# Shaping a minibinder for a bacterial thioredoxin-like protein

Our target is a bacterial thioredoxin-like fold domain-containing protein, and the sequence we use may be just one domain of it. The site is mostly loops, with contributions from helices and a strand.

Here is the target: MIKVTLIRPDGCGHCKAVKNTLEDMKAEYPDIVVEEVDMVTKEGQEMVQKYGIMSSPGILINDEFFSMGGATKDQLKEKFDSLK

And here is our starting minibinder, 93 residues long: GIRIYEPQQIQVRRVRRIDDNRYEVELIIEGEDRIYITTFLLNDADREKLTSYLTDDDGEDFYFEADVYLFPDKNGNPMPVFVFQRVYRINDQ

Predicted starting complex, target first:
């Protein structure tokens, strides 16, 4: 299972782009599961502080910090291939 | 609590490419008396667009459409989060 956590506010354009990329990648990686955490909730604020997130979205893969502010398809593909 | 600033309250002062996918940006925020620095990643389309804008010296300006959220850290100090939407030039309508 590949769990991707997006820590973001509502209305985040890069978050939509990352979600669309992940959806397209499900054809090649069918076990992707996307979870979203609203940055303004208590849980979200704690994650922003814990991981030092400075741009939206914060991105975790299998509960480990991966990236912030977005991710390219090539970056995601390289990471997912490392988990196989 | 959390303070939210809209695009017209934010000036991007400097954009610097760190590596293939990452950019550092300096932010001046209306009502704040310090410069905030953050990084973000661009997909290939936005990267090509921004690169094109940065090499154009004909006096046309580009703009970032983004919000900034200032979260309090555990000491109450502001912790900025950059919420990028798009980069554009005034005449790209």

The binder presents its strands to this site, pairing the backbone of its Phe82 with the target's Met54 and Ser56. Every structure and outcome you will meet is a computer prediction rather than a measurement. Each trial makes substitutions in the best binder so far, which we call the template, and only improvements carry forward.

## Leu42→Val

We begin in the binder's fourth strand, where Leu42 grazes the target's His14. With valine, predicted affinity is lower than the template's. The new residue has no steady target contact, perhaps because it is too short to reach.

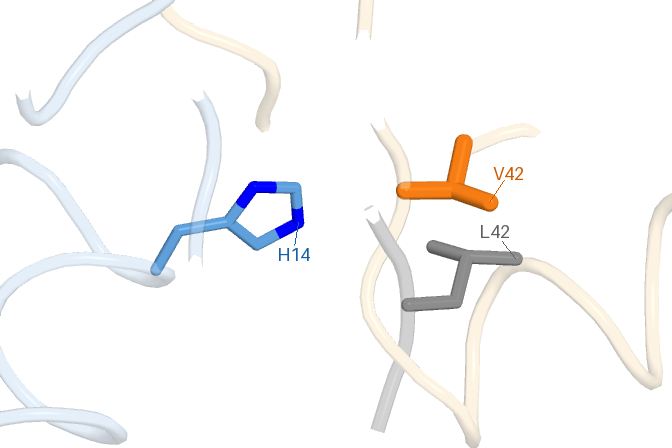
Leu42→Val near target His14, with the old side chain gray, the new one orange and the target blue. Throughout, dashed lines are the polar contacts of just the one model drawn; the discussion ignores those that don't recur across predictions.

## Leu41→Thr

Next door, the binder's Leu41 rests on target Gly70. The computed effect of threonine is neutral for binding. It hydrogen-bonds to the Gly70 backbone and also reaches target Ala71, but the cost of taking a hydroxyl out of water may cancel those gains.

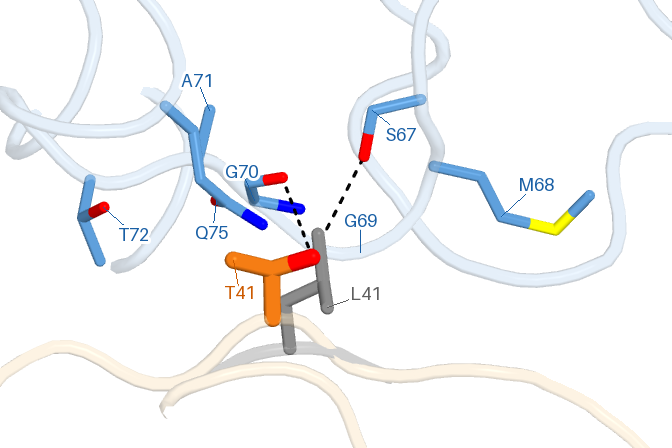
Leu41→Thr beside target Ser67 through Thr72, and Gln75.

## Gln85→His

In the binder's sixth strand, Gln85 hydrogen-bonds to the backbone of target Gly11 and Gly13. The expected effect of histidine is that binding gets stronger, so this becomes the template.

Curiously, histidine makes no lasting target contact. Elsewhere, binder Arg22 and Tyr36 meet target Gln75 and Met54, respectively, and binder Thr38 moves its hydrogen bond from target Met54 to Ser55. The benefit may therefore be indirect.

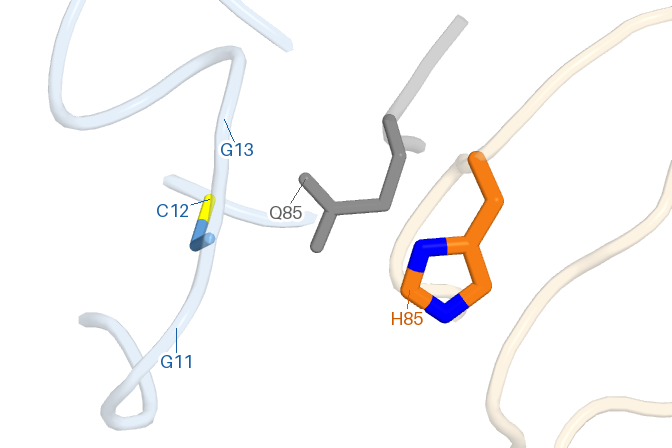
Gln85→His near target Gly11, Cys12 and Gly13.

## Ile37→Arg + Pro80→Asn + Phe82→Met

These binder residues all meet target Met54: Ile37 brushes it, Pro80 lies against it, and Phe82 pairs with its backbone and that of Ser56. Under these substitutions, modelled binding is far worse. No reliable bound arrangement emerges, so we cannot read new contacts or blame any single change.

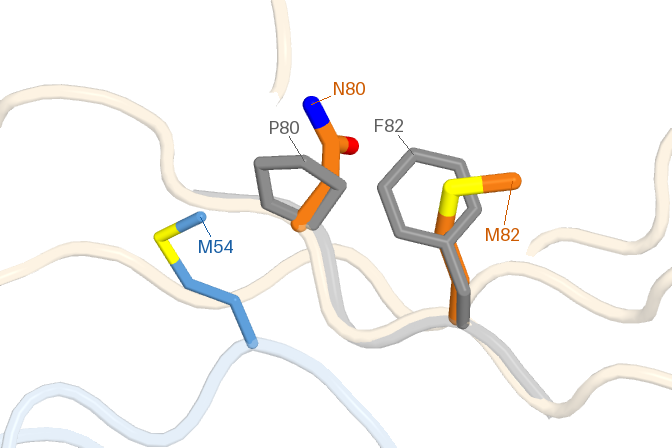
Phe82→Met and Pro80→Asn around target Met54.

## Phe84→Trp

Now look at the binder's Phe84, which sits against target His14. The predicted call on tryptophan is that it greatly reduces binding. Again the binder cannot be placed with confidence. Possibly the larger double ring has no room here.

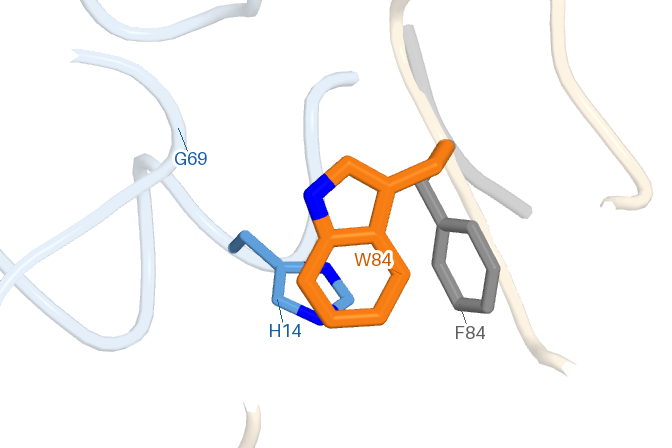
Phe84→Trp with target His14 and Gly69.

## Val15→Ala

Val15, in the binder's second strand, has no stable contact with the target. Substituting alanine improves predicted binding, and we keep it. Alanine has no stable contact either, so the contacts do not explain this gain.

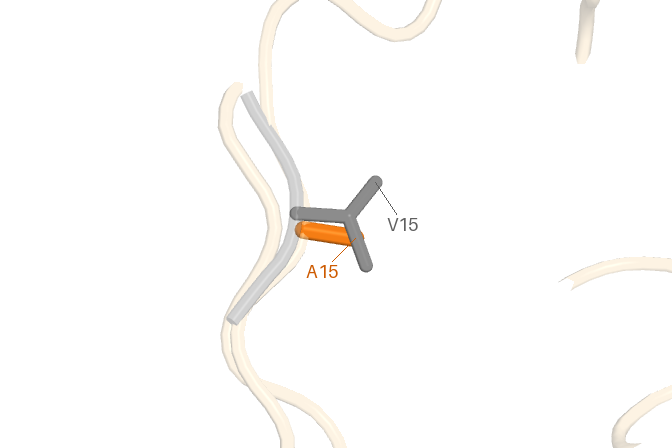
Val15→Ala, with no target residue near enough to draw.

## Ile37→Thr + Leu41→Phe + Tyr69→Ile

In our current template, Ile37 skims target Met54, and Tyr69 covers target Pro9, Met39 and Val40. Binder Leu41 now lies along target Gly70 through Thr72, with its backbone hydrogen-bonded to target His14 and Gly69. The variant's computed affinity is higher than the template's, and all three substitutions carry forward.

Phenylalanine gives up those hydrogen bonds but spreads over target Gly69 through Thr72, and binder Asn21 also reaches Thr72. Threonine still skims Met54, while isoleucine keeps only Pro9. A flat ring may suit the exposed backbone of a glycine-rich loop, though this trial alone cannot assign credit.

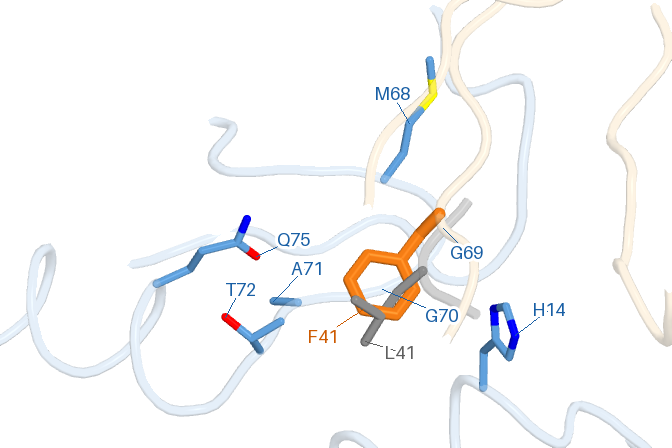
Leu41→Phe with target His14, Met68 through Thr72, and Gln75.

## Ile2→Trp

Ile2, in a binder loop, leans on target Val40 and Gln45. For tryptophan, the modelled effect on binding is neutral. It stays on Val40 and hydrogen-bonds to that residue's backbone but lets go of Gln45, plausibly an even trade.

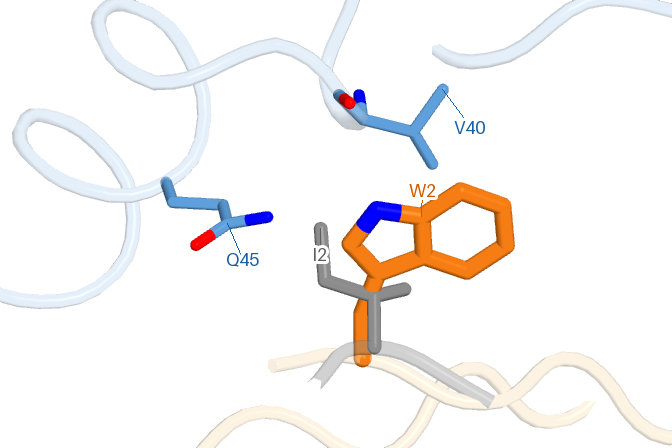
Ile2→Trp beside target Val40 and Gln45.

## Thr39→Glu

The binder's Thr39 hydrogen-bonds through its backbone to target Ser55. With glutamate, binding is expected to get neither stronger nor weaker. The bond survives, presumably because it does not depend on the side chain.

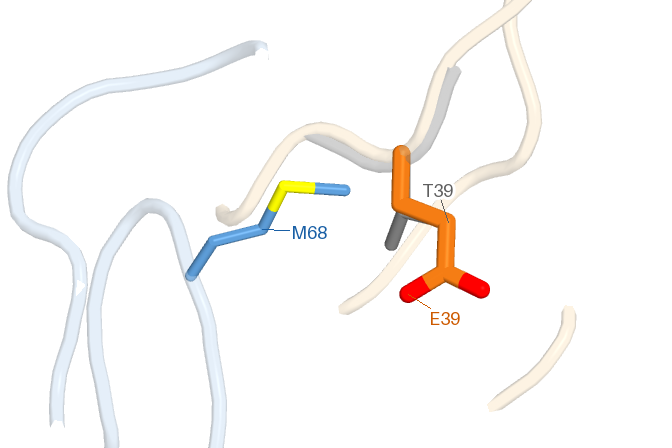
Thr39→Glu near target Met68.

## Pro80→Ile

We return to binder Pro80, nestled against target Met54. Under this substitution, predicted binding is essentially unaffected. Isoleucine only brushes target Ile53 and Met54. Meanwhile, binder Val81 gains contact with target Val48, and binder Pro72 loses its hydrogen bond to target Gln49. Another nonpolar, conformationally restricted residue seems acceptable here.

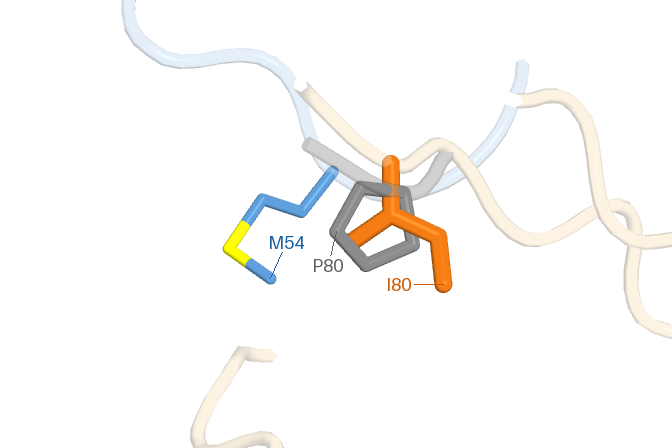
Pro80→Ile beside target Met54.

## Arg22→Pro + Phe71→Leu + Phe82→Val

Here binder Arg22 lightly touches target Ser67 and Gln75, while binder Phe71 contacts target Met39, Gln45 and Val48. Binder Phe82 supplies the backbone pairing we saw earlier. The prediction is sharply reduced binding.

Leucine and valine keep their predecessors' partners, but proline has no steady contact, and binder Asn21 and Phe41 both lose target Thr72. Proline lacks a backbone NH and might disturb the binder's third strand, but we cannot separate the substitutions here.

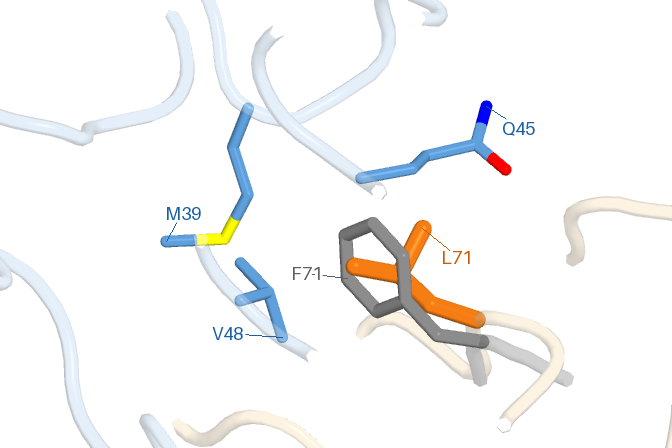
Phe71→Leu among target Met39, Gln45 and Val48.

## Pro80→Gly

What about glycine where the binder's Pro80 meets target Met54? This substitution severely weakens computed binding. Glycine hardly reaches Met54, and binder Thr38, Phe40 and Asn21 lose their packing against target Met54, Ser55 and Thr72, respectively. Since isoleucine is tolerated, the likely trouble is lost bulk or added flexibility.

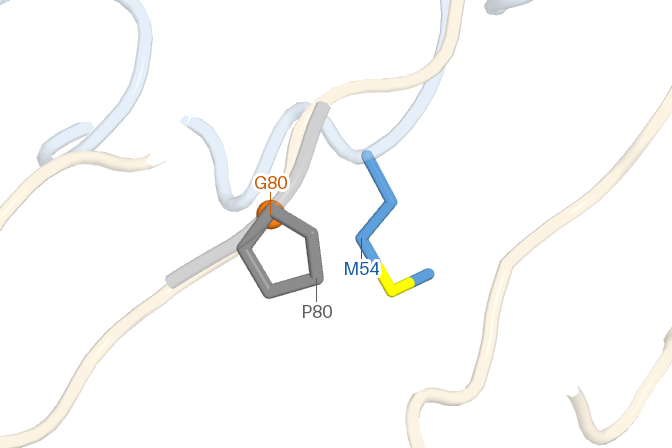
Pro80→Gly beside target Met54.

## Asp19→Glu

Asp19, in the binder's second strand, just reaches target Gln75. With glutamate, predicted affinity is about the same as the template's. The contact stays marginal and the charge is unchanged, which may explain the tolerance, although binder Thr39 and Phe40 lose contacts with target Ser55.

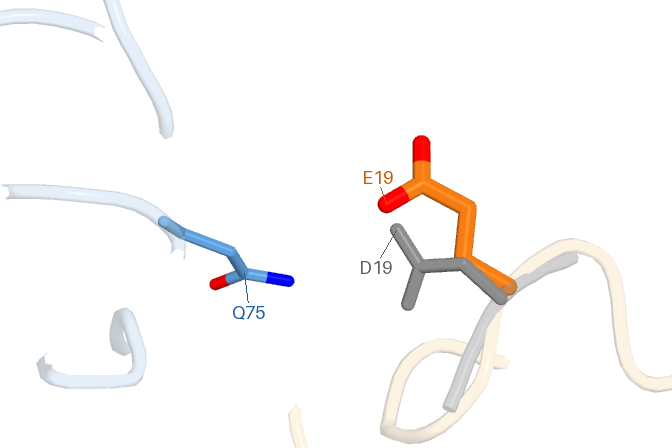
Asp19→Glu near target Gln75.

## Phe41→Leu

Now we restore leucine where the binder's Phe41 covers target Gly69 through Thr72. The computed effect is unfavorable for binding, so phenylalanine stays. Leucine recovers the backbone hydrogen bonds to target His14 and Gly69, yet that is not enough. This isolates a contribution from Phe41 and suggests that its broad ring is worth more than those bonds.

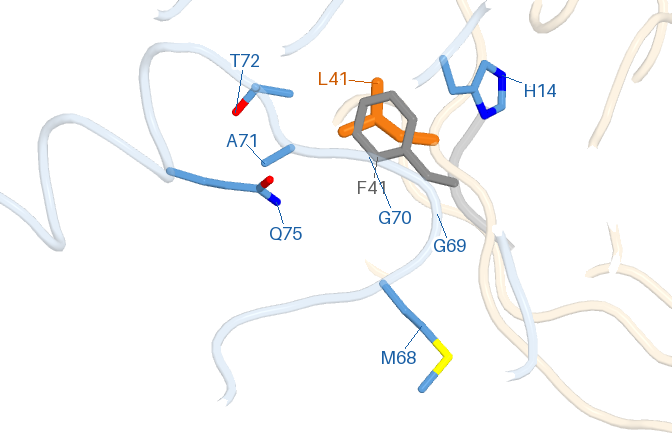
Phe41→Leu with target His14, Met68 through Thr72, and Gln75.

## Ile2→Trp + Asp20→Gly + Pro72→Lys

On the binder, Ile2 touches target Val40 and Gln45, Asp20 sits in a loop with no steady partner, and Pro72 hydrogen-bonds through its backbone to target Gln49. The expected result is that binding hardly changes.

Tryptophan keeps only Val40, glycine remains unengaged, and lysine preserves the backbone bond. Binder Met79 gains target Val48 and Gln49 while binder Asn21 loses target Thr72, so the changes may balance.

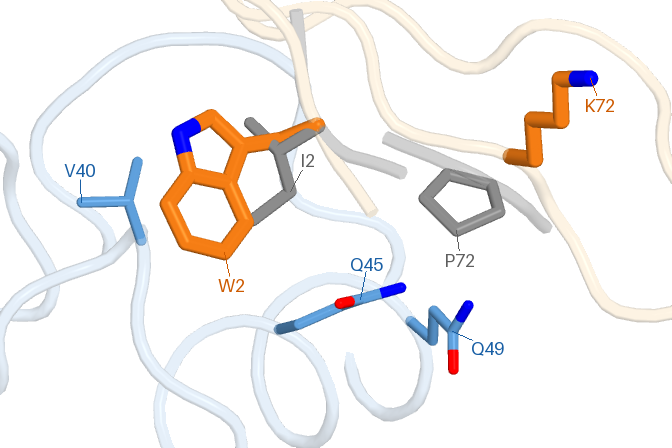
Ile2→Trp and Pro72→Lys with target Val40, Gln45 and Gln49.

## Phe82→Val

This time we change only binder Phe82, the backbone partner of target Met54 and Ser56. With valine, modelled binding is worse. The pairing persists and valine touches target Ser55, but binder Thr38 and Phe40 lose their packing against Met54 and Ser55. The ring may help position these neighbors. The drop is smaller than with Arg22→Pro + Phe71→Leu included, suggesting that at least one of those adds harm.

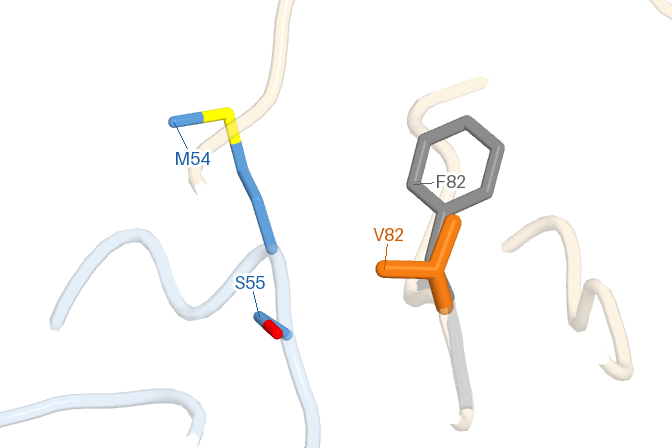
Phe82→Val beside target Met54 and Ser55.

## The resulting design

Our best design carries Val15→Ala + Ile37→Thr + Leu41→Phe + Tyr69→Ile + Gln85→His. It is predicted to bind far better than the starting design, and its interface is modelled with confidence.

Here is its sequence: GIRIYEPQQIQVRRARRIDDNRYEVELIIEGEDRIYTTTFFLNDADREKLTSYLTDDDGEDFYFEADVILFPDKNGNPMPVFVFHRVYRINDQ

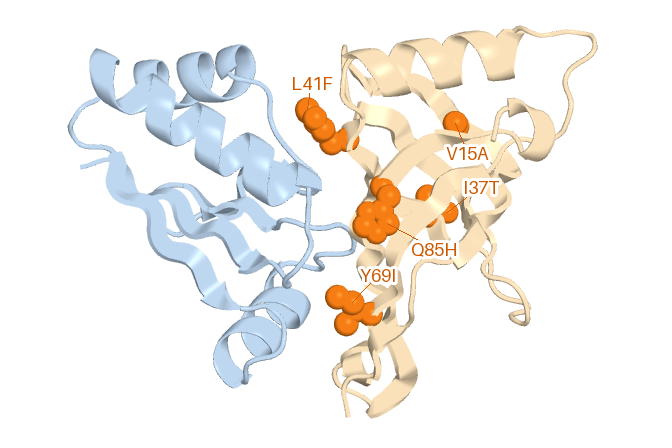
The whole final complex, with the target pale blue, the binder pale orange and the substituted side chains as orange spheres.

So what does this target want? The predictions favor strands held by backbone hydrogen bonds from binder Thr39 and Phe82 to the target's Met54 through Ser56, with binder Tyr36, Thr38, Phe40, Pro80, Val81 and Val83 packed around that loop. To one side, binder Phe71 meets target Met39, Gln45 and Val48.

Among binder side chains, they favor phenylalanine at 41 over the target's glycine-rich loop, at 82 by the backbone pairing, and at 84 against target His14. Position 80 accepts proline or isoleucine. Ala15 and His85 are favored without steady target contact, while positions 2, 19, 20, 39 and 72 tolerate the substitutions tried.

The predictions argue against glycine at 80, valine at 42 or 82, and tryptophan at 84. They also caution against judging a design by its hydrogen bonds alone, since the fit of nonpolar side chains seems to matter more on this surface.